Fitting a nanobody to an acidic helical surface of a HEPN domain

A surface crowded with carboxylates poses a chemical problem: these groups are well solvated by water, and a binder must compensate for any that it buries. The site considered here, on a HEPN domain-containing protein from Deinococcus, is helical and rich in glutamate and aspartate, with a few aromatic and other uncharged side chains among them. The binder is a nanobody (VHH) of 112 residues. All structures and outcomes below are computed predictions, unverified by experiment.

The target sequence is: MTPFEKARISLQAALQLLKASPSAQAHNQVVHHLHDAHDLIRPETKSGSTGQPFEPLKPKLLSFSQYQRHATEARDHTQEALDELEFMLEEGISAEWVNSIADSIHEAYEKL

The starting nanobody is: EVQLVESGGGLVQAGGSLRLSCVASGIILEGRLQAWYRQPPGNERDWVATIYRSKPFYADSVKGRFTVSRDNAKNTLYLQMNSLEPEDTATYYCWDNTAKIWGQGTLVTVSS

Co-folded model of the target and the binder:
């Protein structure tokens, strides 16, 4: 299974949890799935300013109230990342596409 | 109940330009992933361009010649096609990746 296929599975898992009733356990699991998906794809990213892969997502302190407030936004960004990934796998892999997917995962991660 | 309607197709000589429009109703395009595809006569539908938020992506065959954009106030997706070649002859479709819907298509014919 390729890193992109593994990342798709992680994004699907995160999305299902974001669609379910909020819980602290779900919050922790979503954050881990998003982090894992980002780590799996970022080696293929390419920063416009440095030419290097994107940095790993920074660890964050979890706030359940932030999760409850922003879960819908995080779900939307996660869905967009998943759709972009599936779209790219059909149409052809490029650093430009991978960058956009990584950005979408980062946006979802930041809301949580 | 969601609808995408393409327009702007027509007959143009090689080297010419056309601007395609895709007006959406029943959904808001802003913040979502939209794409243009084309289907040459007798062939399968090929990806042309995608816009996610404000980030455009292009198939190699159209880079530098086509520009995808979105006017959020008008809920309309555009494809500016310059330096058209006979190989660009196709029915062009817009696609919203969230709603998973196609438009009806607009025919572009590029003559030598």
């Amino acid at each position: 299974m390729t890193p992109f296929e593994k990342a798709r599975i992680s994004l699907q898992a995160a999305l299902q949890l974001l669609k379910a009733s909020p819980s602290a356990q779900a919050h922790n699991q979503v954050v881990h799935h998003l982090h894992d998906a980002h780590d799996l794809i970022r080696p293929e990213t390419k920063s416009g300013s440095t030419g290097q892969p994107f940095e790993p997502l920074k660890p964050k302190l979890l706030s359940f109230s932030q999760y409850q407030r922003h879960a819908t936004e995080a779900r939307d960004h996660t869905q967009e990342a998943l759709d972009e990934l599936e779209f790219m796998l059909e149409e052809g892999i490029s650093a430009e596409w991978v960058n956009s997917i990584a950005d979408s995962i980062h946006e979802a991660y930041e809301k949580l | 109940e969601v609808q995408l309607v393409e327009s702007g197709g027509g007959l143009v000589q090689a080297g010419g330009s056309l601007r395609l429009s895709c007006v959406a109703s029943g959904i808001i395009l802003e913040g979502r992933l939209q794409a243009w595809y084309r289907q040459p006569p007798g062939n399968e539908r090929d990806w042309v361009a995608t816009i996610y938020r404000s980030k455009p992506f292009y198939a190699d065959s159209v880079k530098g010649r086509f520009t995808v954009s979105r006017d959020n106030a008008k809920n309309t997706l555009y494809l500016q096609m310059n330096s058209l070649e006979p190989e660009d002859t196709a029915t062009y479709y817009c696609w919203d990746n969230t709603a998973k819907i196609w438009g009806q298509g607009t025919l572009v014919t590029v003559s030598s």

Residues are numbered sequentially along each chain, not by an antibody convention. Mutations are always in the binder, and each step is made from, and compared with, the best design so far. The starting design has no reliably modelled placement on the target.

In the first step, Y52→R/F57→R/N97→E/T98→E is predicted to be detrimental to binding. Two CDR2 aromatics become arginines, and two CDR3 positions become acidic. Neither design settles into a credible pose, so contacts cannot explain the decline, and the starting sequence is kept.

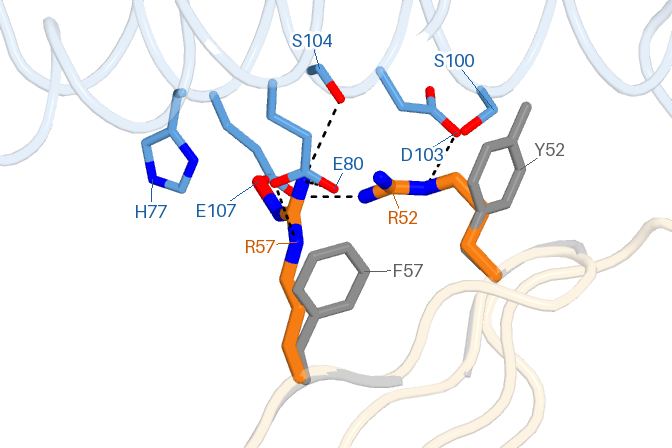
Y52→R/F57→R near target E80, S100 and D103, with the old binder laid onto the new pose; in the close-ups, old side chains are gray, new ones orange and target residues blue. In every panel, a dashed line is a polar contact in that particular model; the text goes by what most predictions agree on, which may be fewer bonds.

Next, R32→H/Q34→L/N97→Y raises predicted binding, and all three mutations are carried forward. A defined pose emerges, with the binder's Y97 in CDR3 resting against target F87. An aromatic ring plausibly covers that phenylalanine better than a small amide does. H32 and L34 in CDR1 make no lasting contact, though they may contribute indirectly.

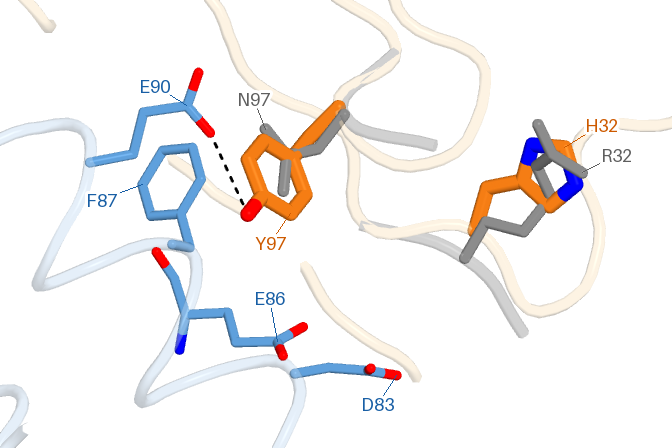
N97→Y/R32→H with target D83, E86, F87 and E90, the old binder laid onto the new pose.

The model places L33→F/R53→N/F57→H/A99→T above the best design so far, and this variant takes over. Binder F33 keeps the leucine's contacts with target D83 and F87 and also reaches target W97. In CDR2, N53 replaces a salt bridge to target E80 with a hydrogen bond. H57 still lies against target W97, but forms hydrogen bonds to target E96 and S100, which phenylalanine could only lean on. T99 has no consistent partner. The gain may reflect broader aromatic packing and better-matched polar groups, though no mutation is isolated.

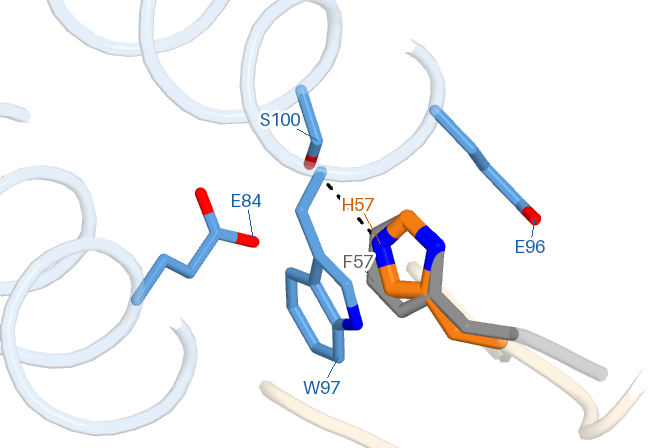
F57→H with target E84, E96, W97 and S100.

Introducing Y52→R/N53→D sharply decreases predicted affinity, and the pose becomes uncertain. Binder Y52 had packed against target E80 and D83 and hydrogen-bonded to D83, while N53 bonded to E80. Removing the ring and setting an aspartate beside a glutamate could each be costly.

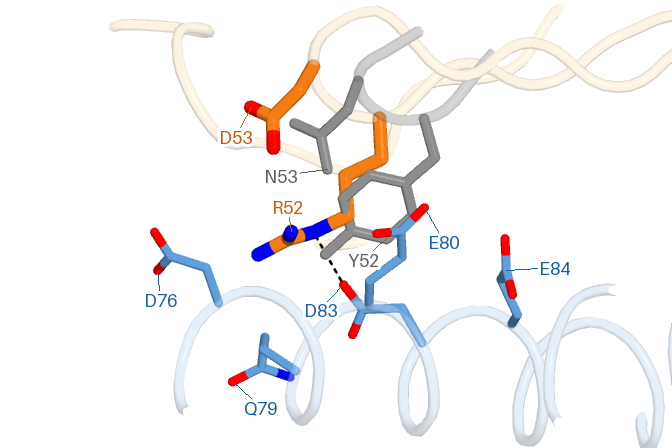
Y52→R/N53→D with target Q79, E80, D83 and E84.

Applied to this binder, T50→I/T98→Q/K100→R is predicted to be strongly detrimental. In CDR2, I50 touches target F87 and W97, as threonine did. In CDR3, Q98 grazes target D83, and R100 turns a marginal contact with target E90 into a salt bridge. Meanwhile, binder Y37 loses its packing on target E91, and binder W47 on target F87. The new ion pair does not rescue the design.

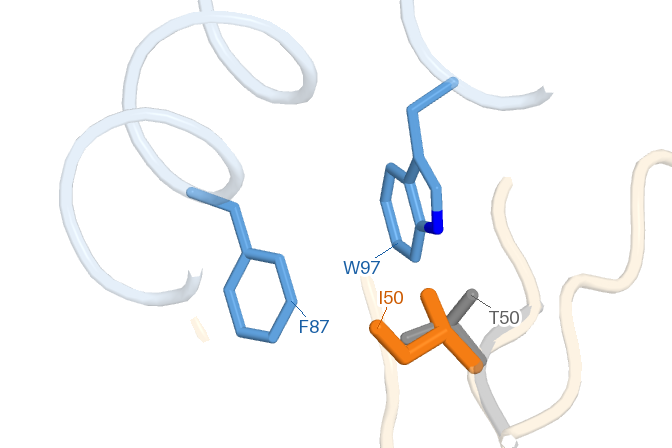
T50→I with target F87 and W97.

Here I28→L/T50→I/K100→R lowers predicted binding substantially. Position 28 in CDR1 has no stable contact with either side chain, I50 keeps the threonine's partners, and R100 only brushes target E90. Binder W47 again separates from target F87, which may account for some of the loss.

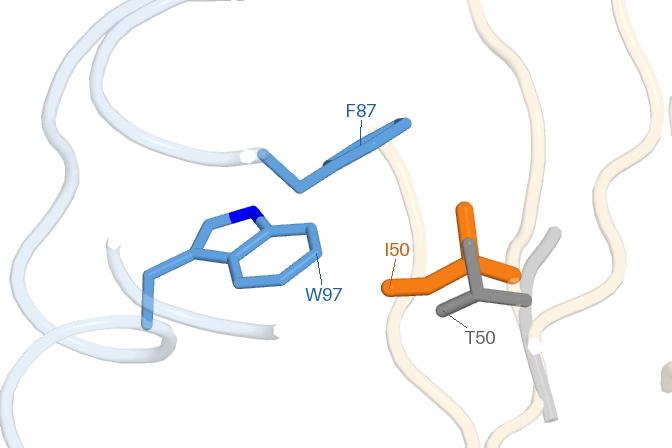
The T50→I side chains beside target F87 and W97.

The prediction for F33→L/N53→H/Y97→H/T98→Q falls far below the best design so far. Binder L33 no longer reaches target W97, and binder H57 loses its hydrogen bond to target S100. Much else holds or grows: H53 bonds to target E80, H97 stays against target F87, Q98 bonds to target D83, and binder A35, Y37 and W47 gain packing. Smaller side chains at 33 and 97 may cover the target's aromatics less well, but the contacts do not clearly explain so large a drop.

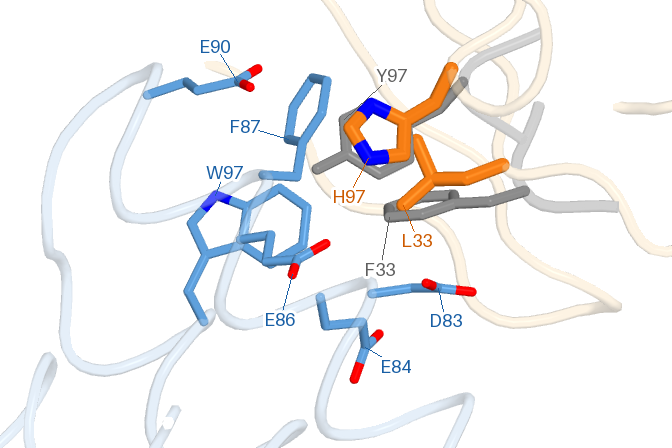
F33→L/Y97→H with target D83, F87, E90 and W97.

Introducing F33→M/Y52→W/Y58→I greatly reduces expected affinity and leaves no dependable pose. Binder Y58 had only skimmed target E96, whereas F33 and Y52 both contacted target D83. Methionine removes one ring, and tryptophan enlarges the other while discarding its hydroxyl, so either might disturb the fit.

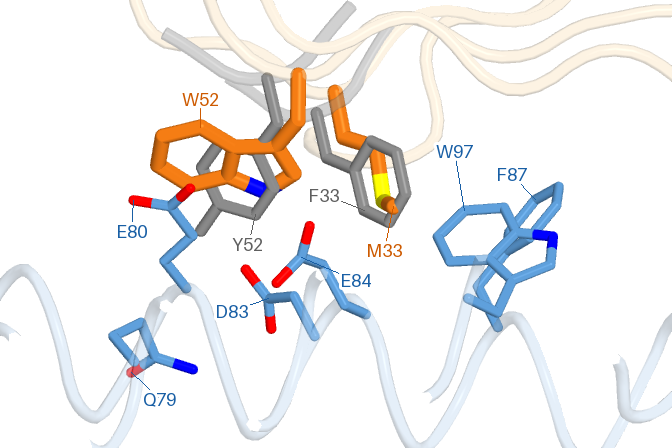
F33→M/Y52→W with target E80, D83, F87 and W97.

The pair T50→I/K100→R is predicted to be very unfavorable for binding. Binder position 50 still meets target F87 and W97, and position 100 remains at the fringe of target E90. These unchanged contacts offer no explanation.

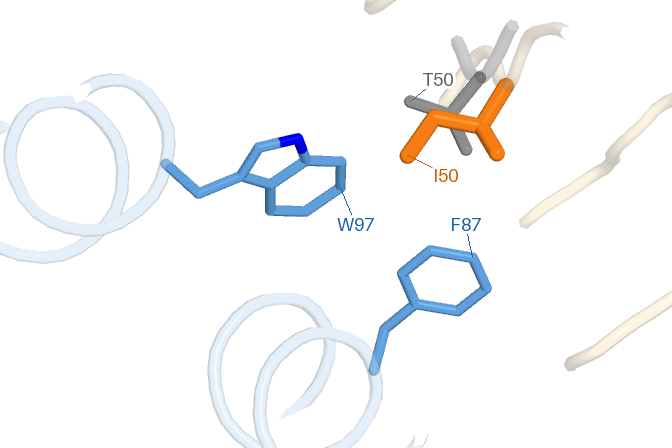
T50→I shown against target F87 and W97.

In the next step, T50→I/T98→Q lowers modelled binding steeply. Binder I50 keeps target W97 but loses F87, and binder W47 leaves F87 too. Q98 comes only lightly against target D83, while binder Y97 gains a hydrogen bond to target E86. Poorer coverage of F87 may outweigh that polar gain.

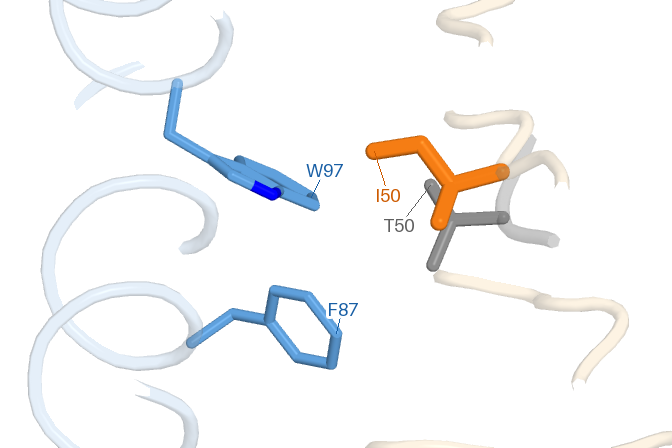
Target F87 and W97 around T50→I.

The model puts T50→Y/H57→S well below the best design so far, with no trustworthy pose. Tyrosine may be too bulky for the space that threonine occupied against target F87 and W97. Serine, for its part, is probably too short to reproduce the histidine's contacts with target E96, W97 and S100.

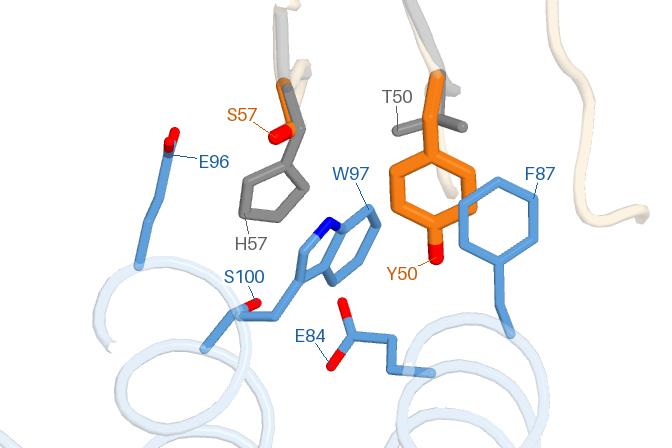
T50→Y/H57→S with target F87, E96, W97 and S100, the variant laid onto the earlier design's pose.

Introducing Y52→R/Y97→N causes a large fall in predicted affinity. Binder R52 forms a salt bridge with target D83 and lies along Q79 and E80, but neighboring N53 loses its hydrogen bond to E80. Binder N97 still touches target F87, and H57 adds packing on target S100. Complementary charge apparently cannot make up for the removal of two tyrosines.

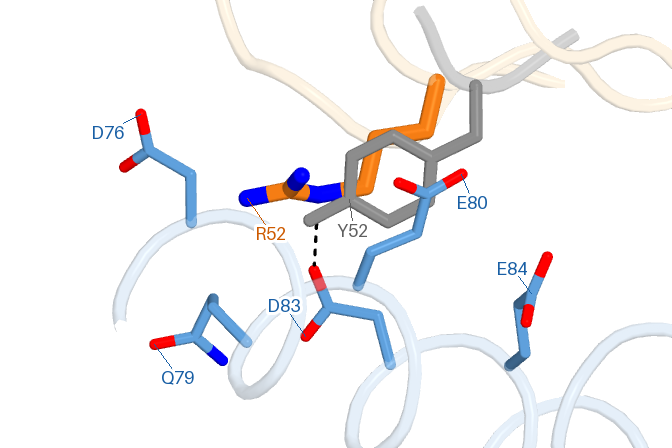
Y52→R with target D76, Q79, E80 and D83.

Applied to the same parent, Y52→R/H57→K is expected to be highly detrimental. R52 now pairs with target D76 as well as D83, and K57 retains target W97 and S100 but not E96. Binder F33 and T50 both lose target W97, and N53 again loses its bond to target E80. Long, flexible cations may find the carboxylates at the expense of the surrounding fit.

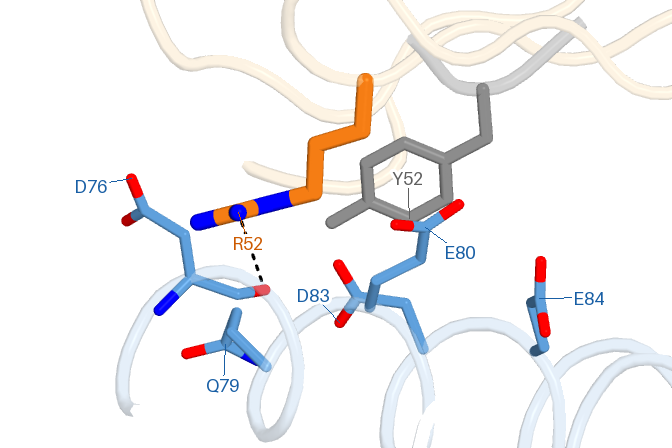
Y52→R among target D76, Q79, E80, D83 and E84.

Here T50→Q/H57→F/Y58→D/Y97→F markedly lowers predicted binding, and the model cannot place the binder reliably. Glutamine brings a longer polar group to target F87 and W97, F57 cannot make the histidine's hydrogen bonds, and D58 adds an acid where tyrosine bordered target E96. F97 keeps a ring but drops the hydroxyl. Their individual effects cannot be separated.

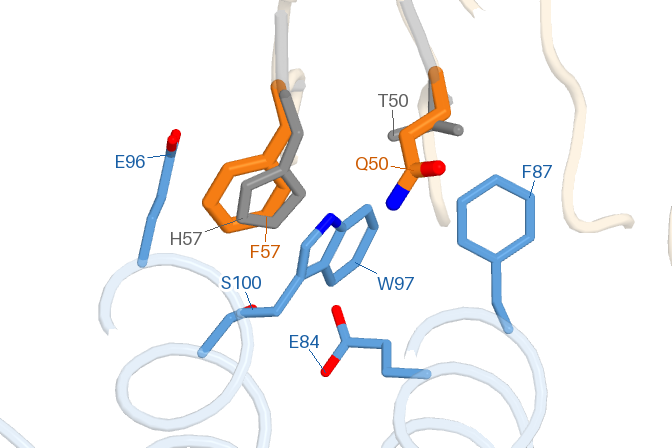
H57→F/T50→Q with target F87, E96, W97 and S100, the variant laid onto the earlier design's pose.

The prediction for F33→R/Y52→F/Y58→E/Y97→M lies below the best design so far. Binder R33 gives up target F87 and W97 for salt bridges to D83 and E86. F52 loses the hydrogen bond to target D83 but now reaches E84, F87 and W97. M97 stays on target F87, and E58 remains peripheral. The backbone of binder residues 53 to 55 bonds to target E80 in place of the N53 side chain, while binder Y37 and T50 lose packing on target E91 and W97, respectively. The interface seems to rearrange with only partial compensation.

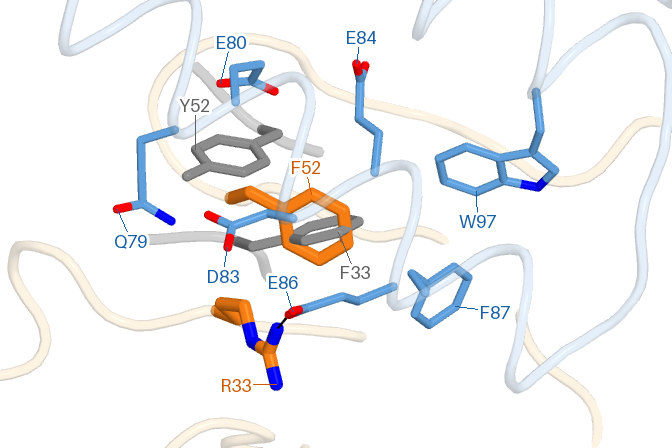
Y52→F/F33→R with target D83, E84, E86, F87 and W97.

Introducing F33→W/H57→R/Y58→E/Y97→L decreases computed affinity severely, and no convincing pose remains. Three binder rings that contacted target F87 or W97 are enlarged or removed together, and an acid is placed near target E96. A disrupted shape match is a plausible cause.

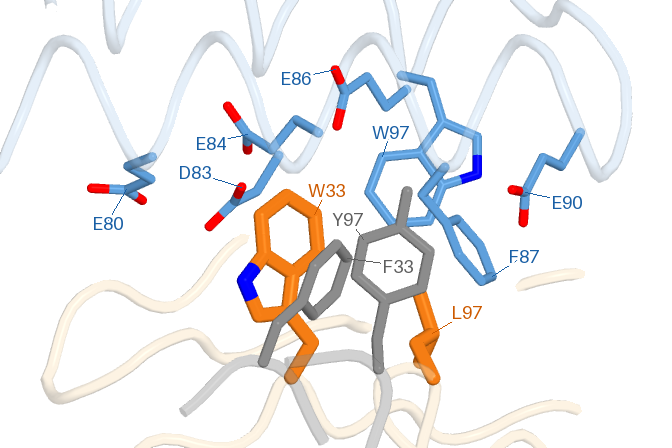
F33→W/Y97→L with target D83, E86, F87 and W97.

Applied to this binder, T50→I/P56→L is predicted to be strongly beneficial, and both mutations are kept. I50 contacts target F87 and W97 as threonine did, and position 56 in CDR2 has no persistent contact before or after. Binder F33 trades target W97 for E84, binder W47 replaces Y37 against target E91, and binder D46 comes close to that like-charged glutamate. Since I50 fared poorly in every combination that retained P56, removing the proline may let CDR2 accommodate the larger hydrophobic side chain. Neither mutation is tested alone, however, so the gain belongs to the pair.

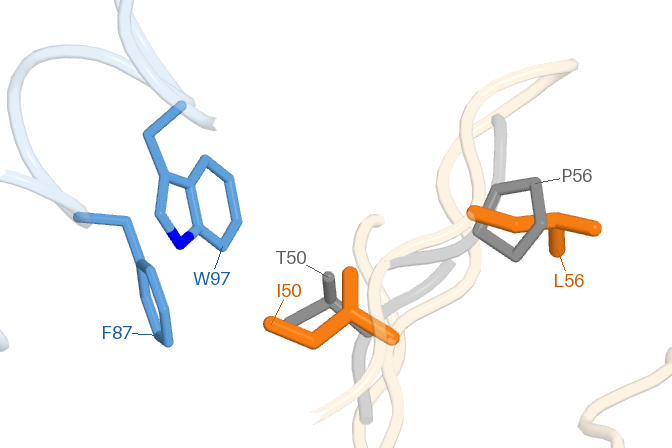
T50→I/P56→L with target F87 and W97.

This variant is the best overall, with a confidently modelled interface and far better predicted binding than the start. It carries R32→H/L33→F/Q34→L/T50→I/R53→N/P56→L/F57→H/N97→Y/A99→T.

Its sequence is: EVQLVESGGGLVQAGGSLRLSCVASGIILEGHFLAWYRQPPGNERDWVAIIYNSKLHYADSVKGRFTVSRDNAKNTLYLQMNSLEPEDTATYYCWDYTTKIWGQGTLVTVSS

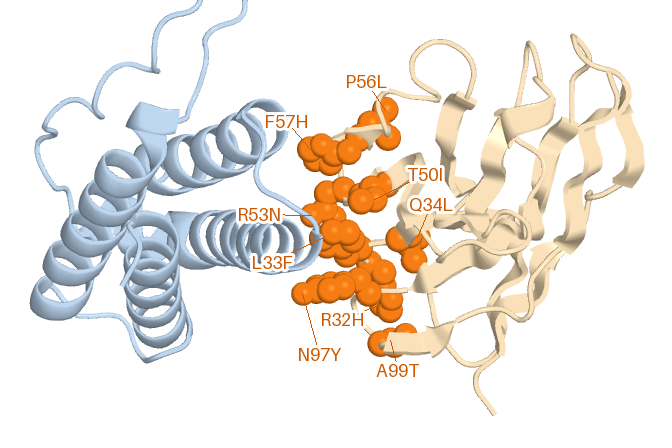
The final complex, with the target in pale blue, the binder in pale orange and side chains that differ from the start as orange spheres.

For all the acidity of this site, the predictions favor a binder that covers its two aromatic residues. Target F87 is met by binder F33, W47, I50 and Y97, and target W97 by binder W47, I50 and H57. The preferred side chains are aromatic at 33 and 97 and compact at 50, where isoleucine is favored only in company with leucine at 56.

Around this core, the predictions favor polar groups placed to meet particular carboxylates: binder Y52 bonds to target D83, N53 to E80, and H57, in the final pose, to E84. Two original lysines supply the salt bridges, with binder K55 pairing with target E84 and also bonding to S100 and S104, and binder K63 pairing with target E96. Binder D46 and D60 sit near the like charges of target E91 and E96, and alternatives there are untested.

The predictions disfavor exchanging interface rings for charged side chains, even when salt bridges result, as with arginine at binder position 33 or 52. Arginine at 100, acids at 53 or 58, and tyrosine or glutamine at 50 also appear only in poorer designs. Because every step combines mutations, these are cautions drawn from combinations rather than verdicts on single residues.